Designing a nanobody against a DC-UbP/UBTD2 N-terminal domain

The target is a DC-UbP/UBTD2 N-terminal domain-containing protein from the CS clade, or possibly one domain of it: MGCASSTPVEEGTTGSNPFDALPAKEKPTKQYARPKWKSQEPMTLSQLQKKREEFWDTQPHYGGDRNIWDALKAACEADQETAKLLIESAGIIVAAHDMTVCYDERGAKYELPKYVLSEPVNLAKDQ

The starting binder is a nanobody: QVQLVESGGGLVQPGRSLRLSCAASGYLFRLLASAWYRQAPGKQRELVASIYILGRTEYADSVKGRFTISRDNGKNTVYLQMNSLKPEDTAVYYCNVGKERYWGQGTQVTVSS

Here is the predicted structure of the unmutated complex.
Amino acid sequence: MGCASSTPVEEGTTGSNPFDALPAKEKPTKQYARPKWKSQEPMTLSQLQKKREEFWDTQPHYGGDRNIWDALKAACEADQETAKLLIESAGIIVAAHDMTVCYDERGAKYELPKYVLSEPVNLAKDQ
Amino acid sequence: QVQLVESGGGLVQPGRSLRLSCAASGYLFRLLASAWYRQAPGKQRELVASIYILGRTEYADSVKGRFTISRDNGKNTVYLQMNSLKPEDTAVYYCNVGKERYWGQGTQVTVSS
Repeated sequence: MGCASSTPVEEGTTGSNPFDALPAKEKPTKQYARPKWKSQEPMTLSQLQKKREEFWDTQPHYGGDRNIWDALKAACEADQETAKLLIESAGIIVAAHDMTVCYDERGAKYELPKYVLSEPVNLAKDQ
Repeated sequence: QVQLVESGGGLVQPGRSLRLSCAASGYLFRLLASAWYRQAPGKQRELVASIYILGRTEYADSVKGRFTISRDNGKNTVYLQMNSLKPEDTAVYYCNVGKERYWGQGTQVTVSS
């Protein structure tokens, strides 16, 4: 099935959408790849989710802006297109190809462990 | 879904002020950039002002020094304070959240003698 929009492009202002003309980037913007990784000991999805919850609950206490942490969490939990929207709207700079190192507009650094970014290749089945 | 409702538009004389409000539903509001756009009859929609989640703002050259965008995350509201209004500011003003994603219905601002 084709990917054509079911909504026709309206005459008039469609060619001047401000979001079509994003500012020139200093470097090419990559899609935010999710890392491929293997856990040292196999974990279940339930254990992974608990580990992720602990990370997100604790990290803002050690630094960074709470809103940036919340945007990063939302981006990690979203599909690729929504993640891009959240990152760009928050002014987050992704310094590594796989989102493991991010900065905010004020220069604060946010390091994301691989386990909040993707599932390990050796995910175990829940009991 | 983010739903947006603008208010504060109206008819005012040149040189006067108006404050537009945009009330948003949903917790994603504070995680997304907000903006005001305007469209006059027969013209293309143009960006008026943007505010990002850490507070950085951007303005169209035509409104710098006269308009101020602000937001209150506790009230899920973004504002546009419009001072020293001119006839060329006449337009429908639209609240936007998430750059292209969510739009309000618009509120009419008319600046006329």

Residues are numbered sequentially along each chain, without an antibody numbering scheme. The nanobody's CDR1 loop lies against target helices bearing Asp70, Leu85, Leu86 and Ser89. CDR2 reaches target Ile68 and the stretch from Asp104 to Arg106, while CDR3 touches Leu85 and Ser89. All structures and outcomes here are computed predictions, untested in the laboratory.

Each variant mutates the binder and is compared with the incumbent, the best design so far. Mutations come in pairs, so their separate effects are usually uncertain.

What happens when Leu31 goes to Arg and Arg101 to Tyr? Leu31 rests against target Asp70, Ala71 and Leu86, and Arg101 against Leu85. The calculation strongly disfavors the variant and finds no reliable pose. Burying a charge beside Ala71 and Leu86 could be costly, but there are no trustworthy contacts to check.

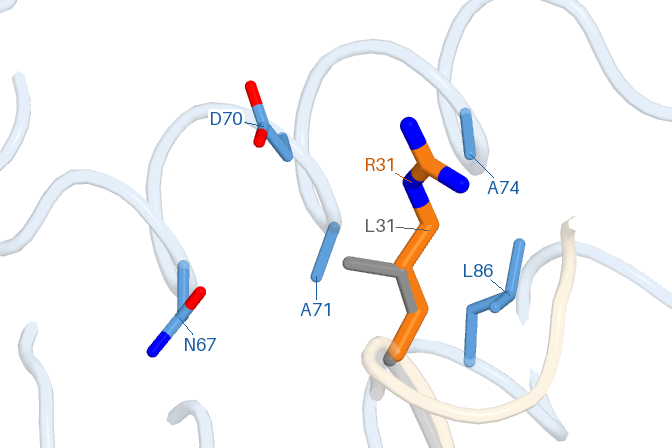
Leu31 to Arg is overlaid on the earlier pose near target Asp70, Ala71 and Leu86, with the old side chain gray, the new one orange and target residues blue. Only one of the repeated predictions is pictured each time, with dashes for its possible hydrogen bonds; a bond that most other predictions lack is treated as absent in the text.

How does Ala33 to Gly with Lys99 to Met fare? Both original residues touch target Ser89. The variant is predicted to bind much more weakly, and its placement is uncertain. Glycine removes a methyl group and loosens the backbone, which may unsettle CDR1.

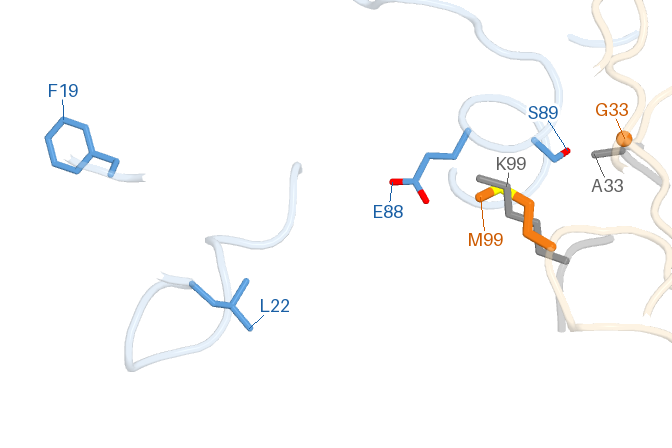
Lys99 to Met and Ala33 to Gly are shown with target Phe19, Glu88 and Ser89.

What about Arg30 to Lys and Gly98 to Ser? Arg30 makes a hydrogen bond to target Asn67 and a salt bridge to Asp70, while Gly98 grazes Leu85 and Ser89. Modest as they look, these mutations are heavily disfavored, leaving no dependable pose. Lysine keeps the charge but lacks arginine's broad hydrogen-bonding head, and serine may crowd the space glycine leaves.

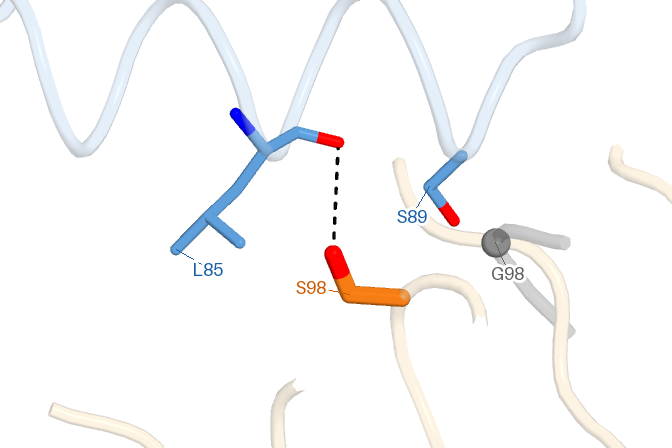
Gly98 to Ser is shown beside target Leu85 and Ser89.

What follows from Glu58 to Asn and Lys99 to Leu? Glu58 has no consistent target partner, and Lys99 touches Ser89. The calculation favors this variant, which becomes the incumbent. In a shifted pose, Leu99 lies against target Glu88 as well as Ser89, and Asn58 brushes Asn17. Leucine is easier to bury than lysine, which may help, though removing the charge at 58 could also contribute.

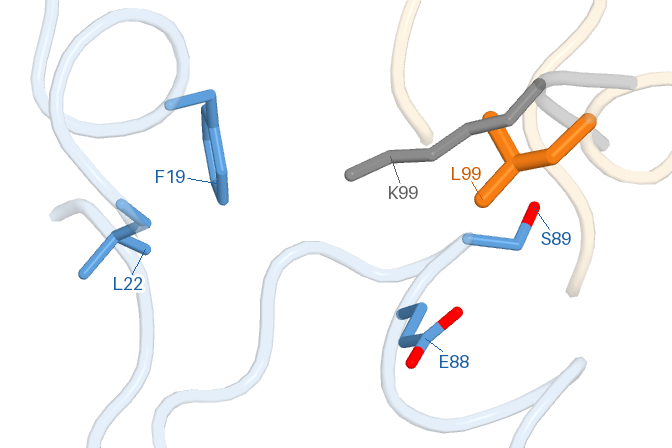
Lys99 to Leu is shown among target Phe19, Leu22, Glu88 and Ser89.

How does the new incumbent take Leu31 to Trp and Asn58 to Asp? Leu31 now touches target Asp70 and Ala71, and Asn58 has only its light contact with Asn17. Predicted binding is far weaker. Trp31 adds Ala74 and Leu86, and binder Leu28 meets Thr82, but the salt bridge from Arg30 to Asp70 disappears and Asp58 has no steady partner. The large ring may gain its contacts at its neighbor's expense.

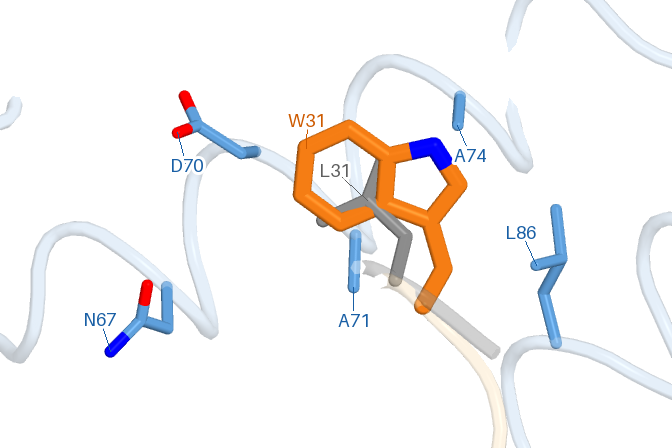
Leu31 to Trp is shown near target Asp70, Ala71, Ala74 and Leu86.

Suppose Ala33 goes to His and Arg101 to Met? Ala33 sits against target Ser89 and hydrogen-bonds to it through its backbone, while Arg101 touches Leu85. The calculation disfavors the pair. Both new residues keep those partners, and His33 adds a bond between backbones, but the pose moves and binder Leu32 loses Leu85, Leu86 and Ser89. That lost packing probably outweighs the gains.

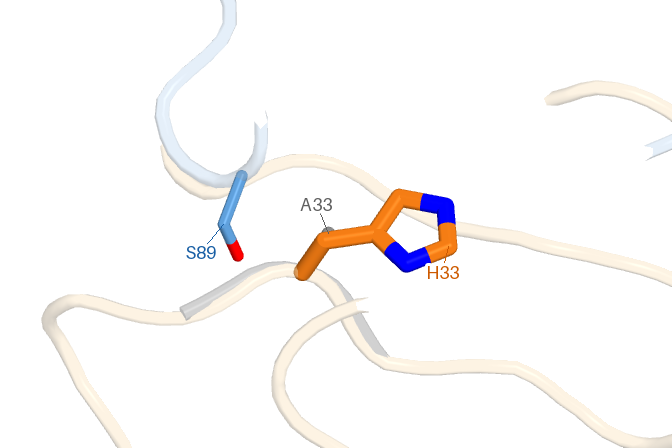
Ala33 to His is shown at target Ser89, with the old binder overlaid on the new pose.

What comes of Leu32 to Phe and Leu99 to Arg? Leu32 covers target Leu85, Leu86 and Ser89, and Leu99 meets Glu88 and Ser89. This variant is predicted to bind much more weakly. Phe32 keeps the two leucines, but Arg99 trades its partners for Leu22, and binder Ala33 loses its bond to Ser89. The bulkier residues seem to disturb the fit around that serine.

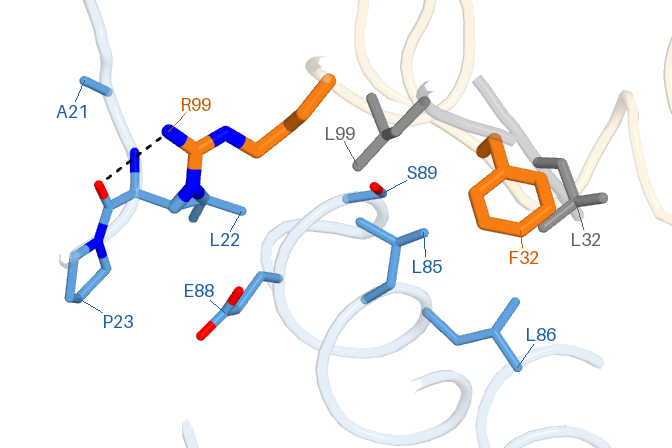
Leu99 to Arg and Leu32 to Phe are shown with target Leu22, Leu85, Leu86, Glu88 and Ser89.

What is the effect of Tyr52 to Arg and Glu100 to Gln? Tyr52 only skims target Ser89, and Glu100 makes no lasting contact. Tighter binding is predicted, and the variant takes over as incumbent. The pose shifts, with Arg52 lying along target Phe19, Ser89, Ala90 and Gly91 and forming a salt bridge to Glu105. Gln100 hydrogen-bonds to Thr13 and the backbone of Ser16, while binder Leu47 and Ser50 gain Pro18. Both mutations make the binder more positive, which may suit this acidic site, and either could drive the gain.

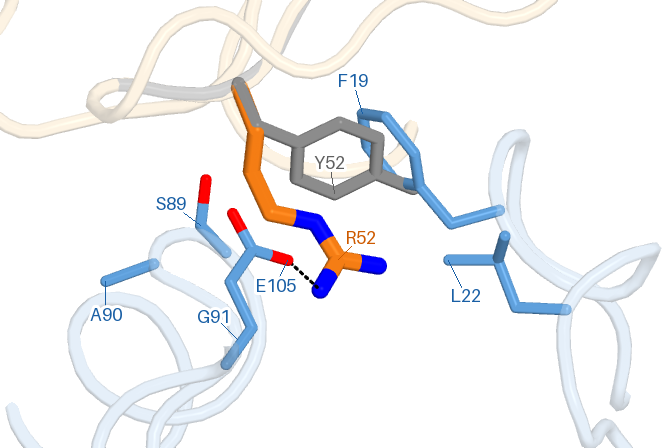
Tyr52 to Arg is shown with target Phe19, Ser89, Ala90, Gly91 and Glu105, the old binder overlaid on the new pose.

Where do Ala33 to Asn and Gly98 to Tyr lead? Ala33 now touches target Phe19 as well as Ser89, and Gly98 lies lightly against Leu85 and Ser89. The calculation strongly disfavors them. Both new side chains reach Ser89, but the binder moves, with Leu31 losing target Leu86, Leu32 losing Leu85 and Arg52 losing Phe19. Added bulk may be wedging the surfaces apart.

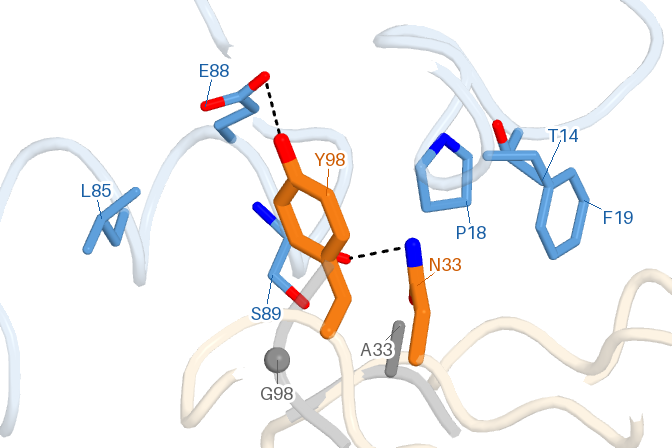
Ala33 to Asn and Gly98 to Tyr are shown near target Phe19, Leu85 and Ser89.

And Arg52 to Trp with Leu99 to Lys? Arg52 spans target Phe19, Ser89 to Gly91, and Glu105, while Leu99 contacts Asn17, Pro18, Phe19, Glu88 and Ser89. Binding is predicted to weaken. Trp52 retains only Ser89, and Lys99 meets Phe19, Leu22 and Ser89 in an altered pose. Tryptophan cannot form the salt bridge, a likely part of the cost.

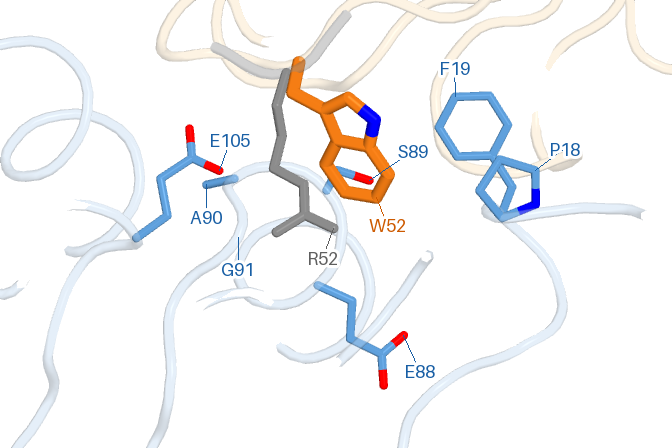
Arg52 to Trp is shown near target Phe19, Ser89 and Glu105.

What if Gly98 goes to Trp and Arg101 to Tyr? Gly98 is just within reach of target Leu85 and Ser89, and Arg101 now pairs with Glu81 besides touching Leu85. The variant is strongly disfavored, and no credible pose emerges. Crowding at 98 and loss of the charge at 101 are both plausible causes.

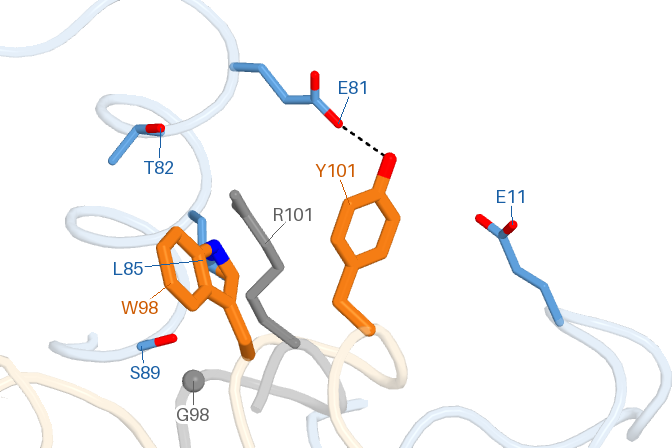
Gly98 to Trp and Arg101 to Tyr are shown with target Glu81, Leu85 and Ser89.

How do Arg52 to Leu and Asn58 to Gln compare? Arg52 holds its salt bridge to target Glu105, and Asn58 now hydrogen-bonds to the backbone of Pro18. The variant is predicted to bind more weakly. Leu52 touches Pro18 and Phe19, Gln58 bonds to Asn17 instead, and the shift pulls binder Leu47 and Ser50 off Pro18. As with tryptophan, a hydrophobic residue at 52 appears to do only part of arginine's job.

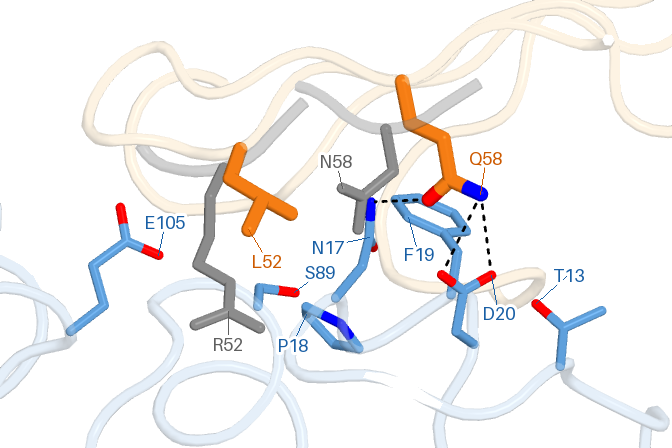
Arg52 to Leu and Asn58 to Gln are shown with target Asn17, Pro18, Phe19 and Glu105.

What do Leu31 to Pro and Ser50 to Pro do? Leu31 contacts target Asp70 and Leu86, and Ser50 lies against Pro18 and Phe19. Predicted binding falls sharply, and the binder cannot be placed with confidence. Proline restricts the backbone and removes its hydrogen-bond donor, so either mutation could distort the binding surface.

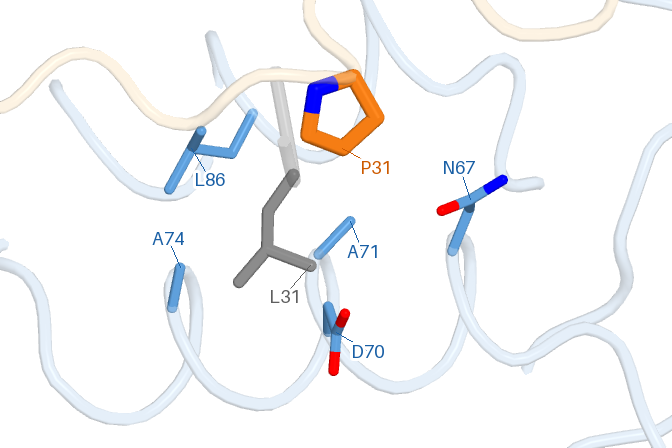
Leu31 to Pro is shown near target Asp70, Ala71 and Leu86.

How does Ala33 to Gly fare alongside Arg56 to Ile? Ala33 touches target Phe19 and Ser89, and Arg56 leans on Glu105. The calculation disfavors this variant. Gly33 keeps the backbone bond to Ser89 but loses the packing, Ile56 still touches Glu105, and binder Asn58 loses its bond to Pro18. The missing methyl may matter, as may the lost positive charge beside a glutamate.

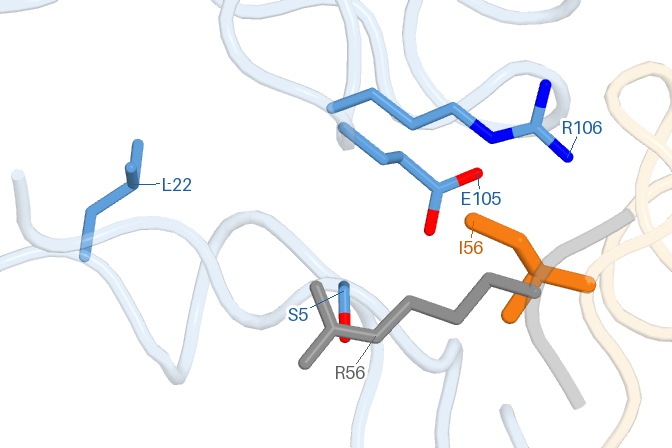
Arg56 to Ile is shown near target Glu105 and Arg106.

What about Ile53 to Tyr and Leu54 to Arg? Ile53 nestles against target Asn67, Ile68 and Ala90. Leu54 meets Asp65, Ile68, Asp104 and Arg106, bonding to the last through its backbone. Much weaker binding is predicted, with no trustworthy pose. Despite the nearby aspartates, this spot may need compact hydrophobic side chains around Ile68.

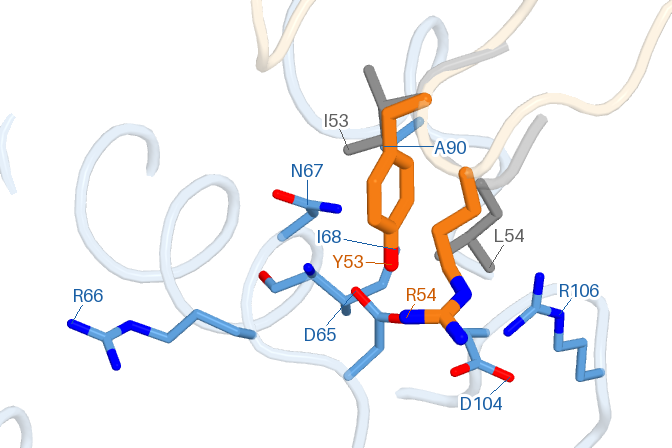
Leu54 to Arg and Ile53 to Tyr are overlaid on the earlier pose near target Asp65, Ile68, Asp104 and Arg106.

What results from Arg56 to His and Tyr102 to Met? Arg56 rests on target Glu105, and Tyr102 scarcely reaches Leu85. The pair is heavily disfavored. His56 only brushes Phe19 and Glu105, Met102 has no steady contact, and binder Leu32 loses Leu86 as the pose moves. These small contact changes do not readily explain so large a drop.

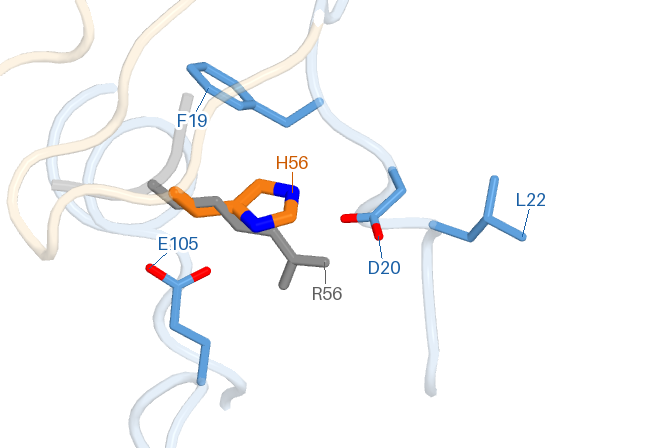
Arg56 to His is shown near target Phe19 and Glu105.

Suppose Ala33 goes to Lys and Tyr102 to Gly? Ala33 has its contacts with target Phe19 and Ser89, and Tyr102 its faint one with Leu85. The variant is predicted to bind far more weakly. Lys33 touches Ser89 without the backbone bond, and Gly102 has no regular partner. Binder Leu31 comes off Leu86, and Leu32 off both target leucines. As with histidine and asparagine, a larger residue at 33 seems to displace CDR1.

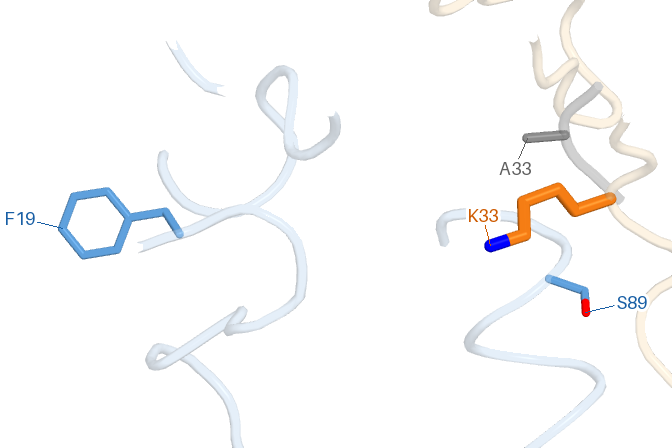
Ala33 to Lys is shown beside target Phe19 and Ser89.

What happens with Leu32 to Glu and Ser50 to Gly? Leu32 covers target Leu85 and Leu86, while Ser50 meets Pro18 and Phe19. The calculation disfavors this by a wide margin. In the shifted pose, Glu32 leaves the leucines to hydrogen-bond with Ser89, and Gly50 just grazes Phe19. A carboxylate is probably a poor cover for that hydrophobic patch.

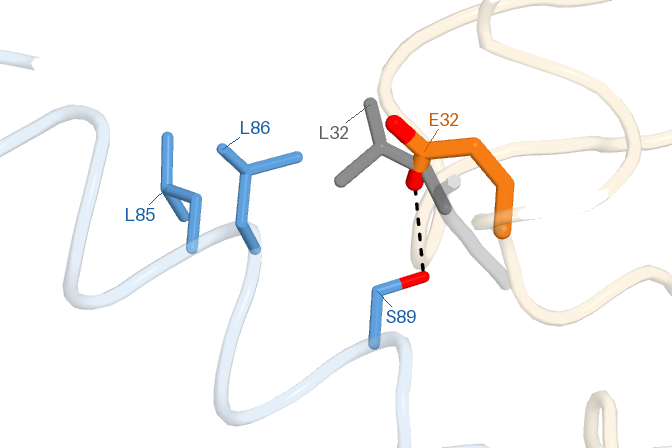
Leu32 to Glu is shown near target Leu85, Leu86 and Ser89.

How does Leu31 to His fare with Arg101 to Tyr? Leu31 touches target Asp70 and Leu86, and Arg101 engages Glu81 and Leu85. Predicted binding is weaker. His31 adds Ala71 and Ala74, and Tyr101 keeps Leu85, but the pose shifts and the salt bridges to Asp70 and Glu81 both go. As with tryptophan, a ring at 31 may dislodge binder Arg30.

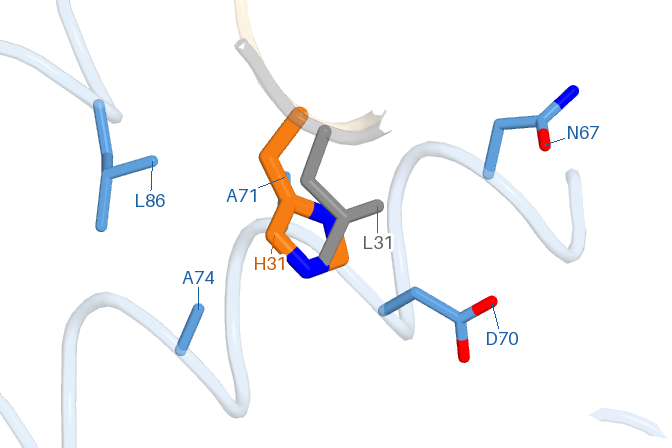
Leu31 to His is shown near target Asp70, Ala71, Ala74 and Leu86.

The incumbent stands as the best design overall, carrying Tyr52 to Arg, Glu58 to Asn, Lys99 to Leu and Glu100 to Gln. It is predicted to bind much more tightly than the start, with moderate confidence in the modelled interface.

Its sequence is: QVQLVESGGGLVQPGRSLRLSCAASGYLFRLLASAWYRQAPGKQRELVASIRILGRTNYADSVKGRFTISRDNGKNTVYLQMNSLKPEDTAVYYCNVGLQRYWGQGTQVTVSS

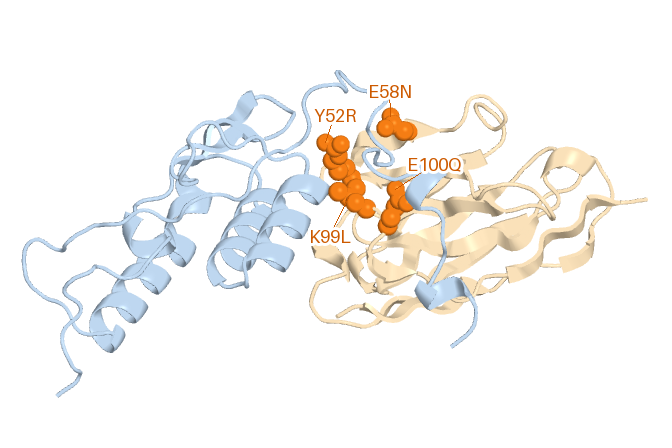
The final complex is shown with the target pale blue, the binder pale orange and the mutated side chains as orange spheres.

The predictions favor a binder with aliphatic side chains on this target's hydrophobic patches: Leu31 and Leu32 over target Leu85 and Leu86, Ile53 and Leu54 around Ile68, and Leu99 between Phe19 and Ser89. They favor small residues near Ser89, with Ala33 supplying a backbone hydrogen bond and Gly98 leaving room. Binder arginines at 30, 52 and 101 pair with target Asp70, Glu105 and Glu81, and Arg56 also lies against Glu105. Binder Ser50 and the neutral amides Asn58 and Gln100 suit the target's N-terminal stretch from Thr13 to Phe19.

With the caution that every mutation came with a partner, the predictions argue against bulk at 33 or 98, rings at 31, charges in place of the aliphatic residues, prolines at 31 and 50, and replacing those arginines. Extra contacts at one position are not favored when they cost the neighbors their packing or salt bridges.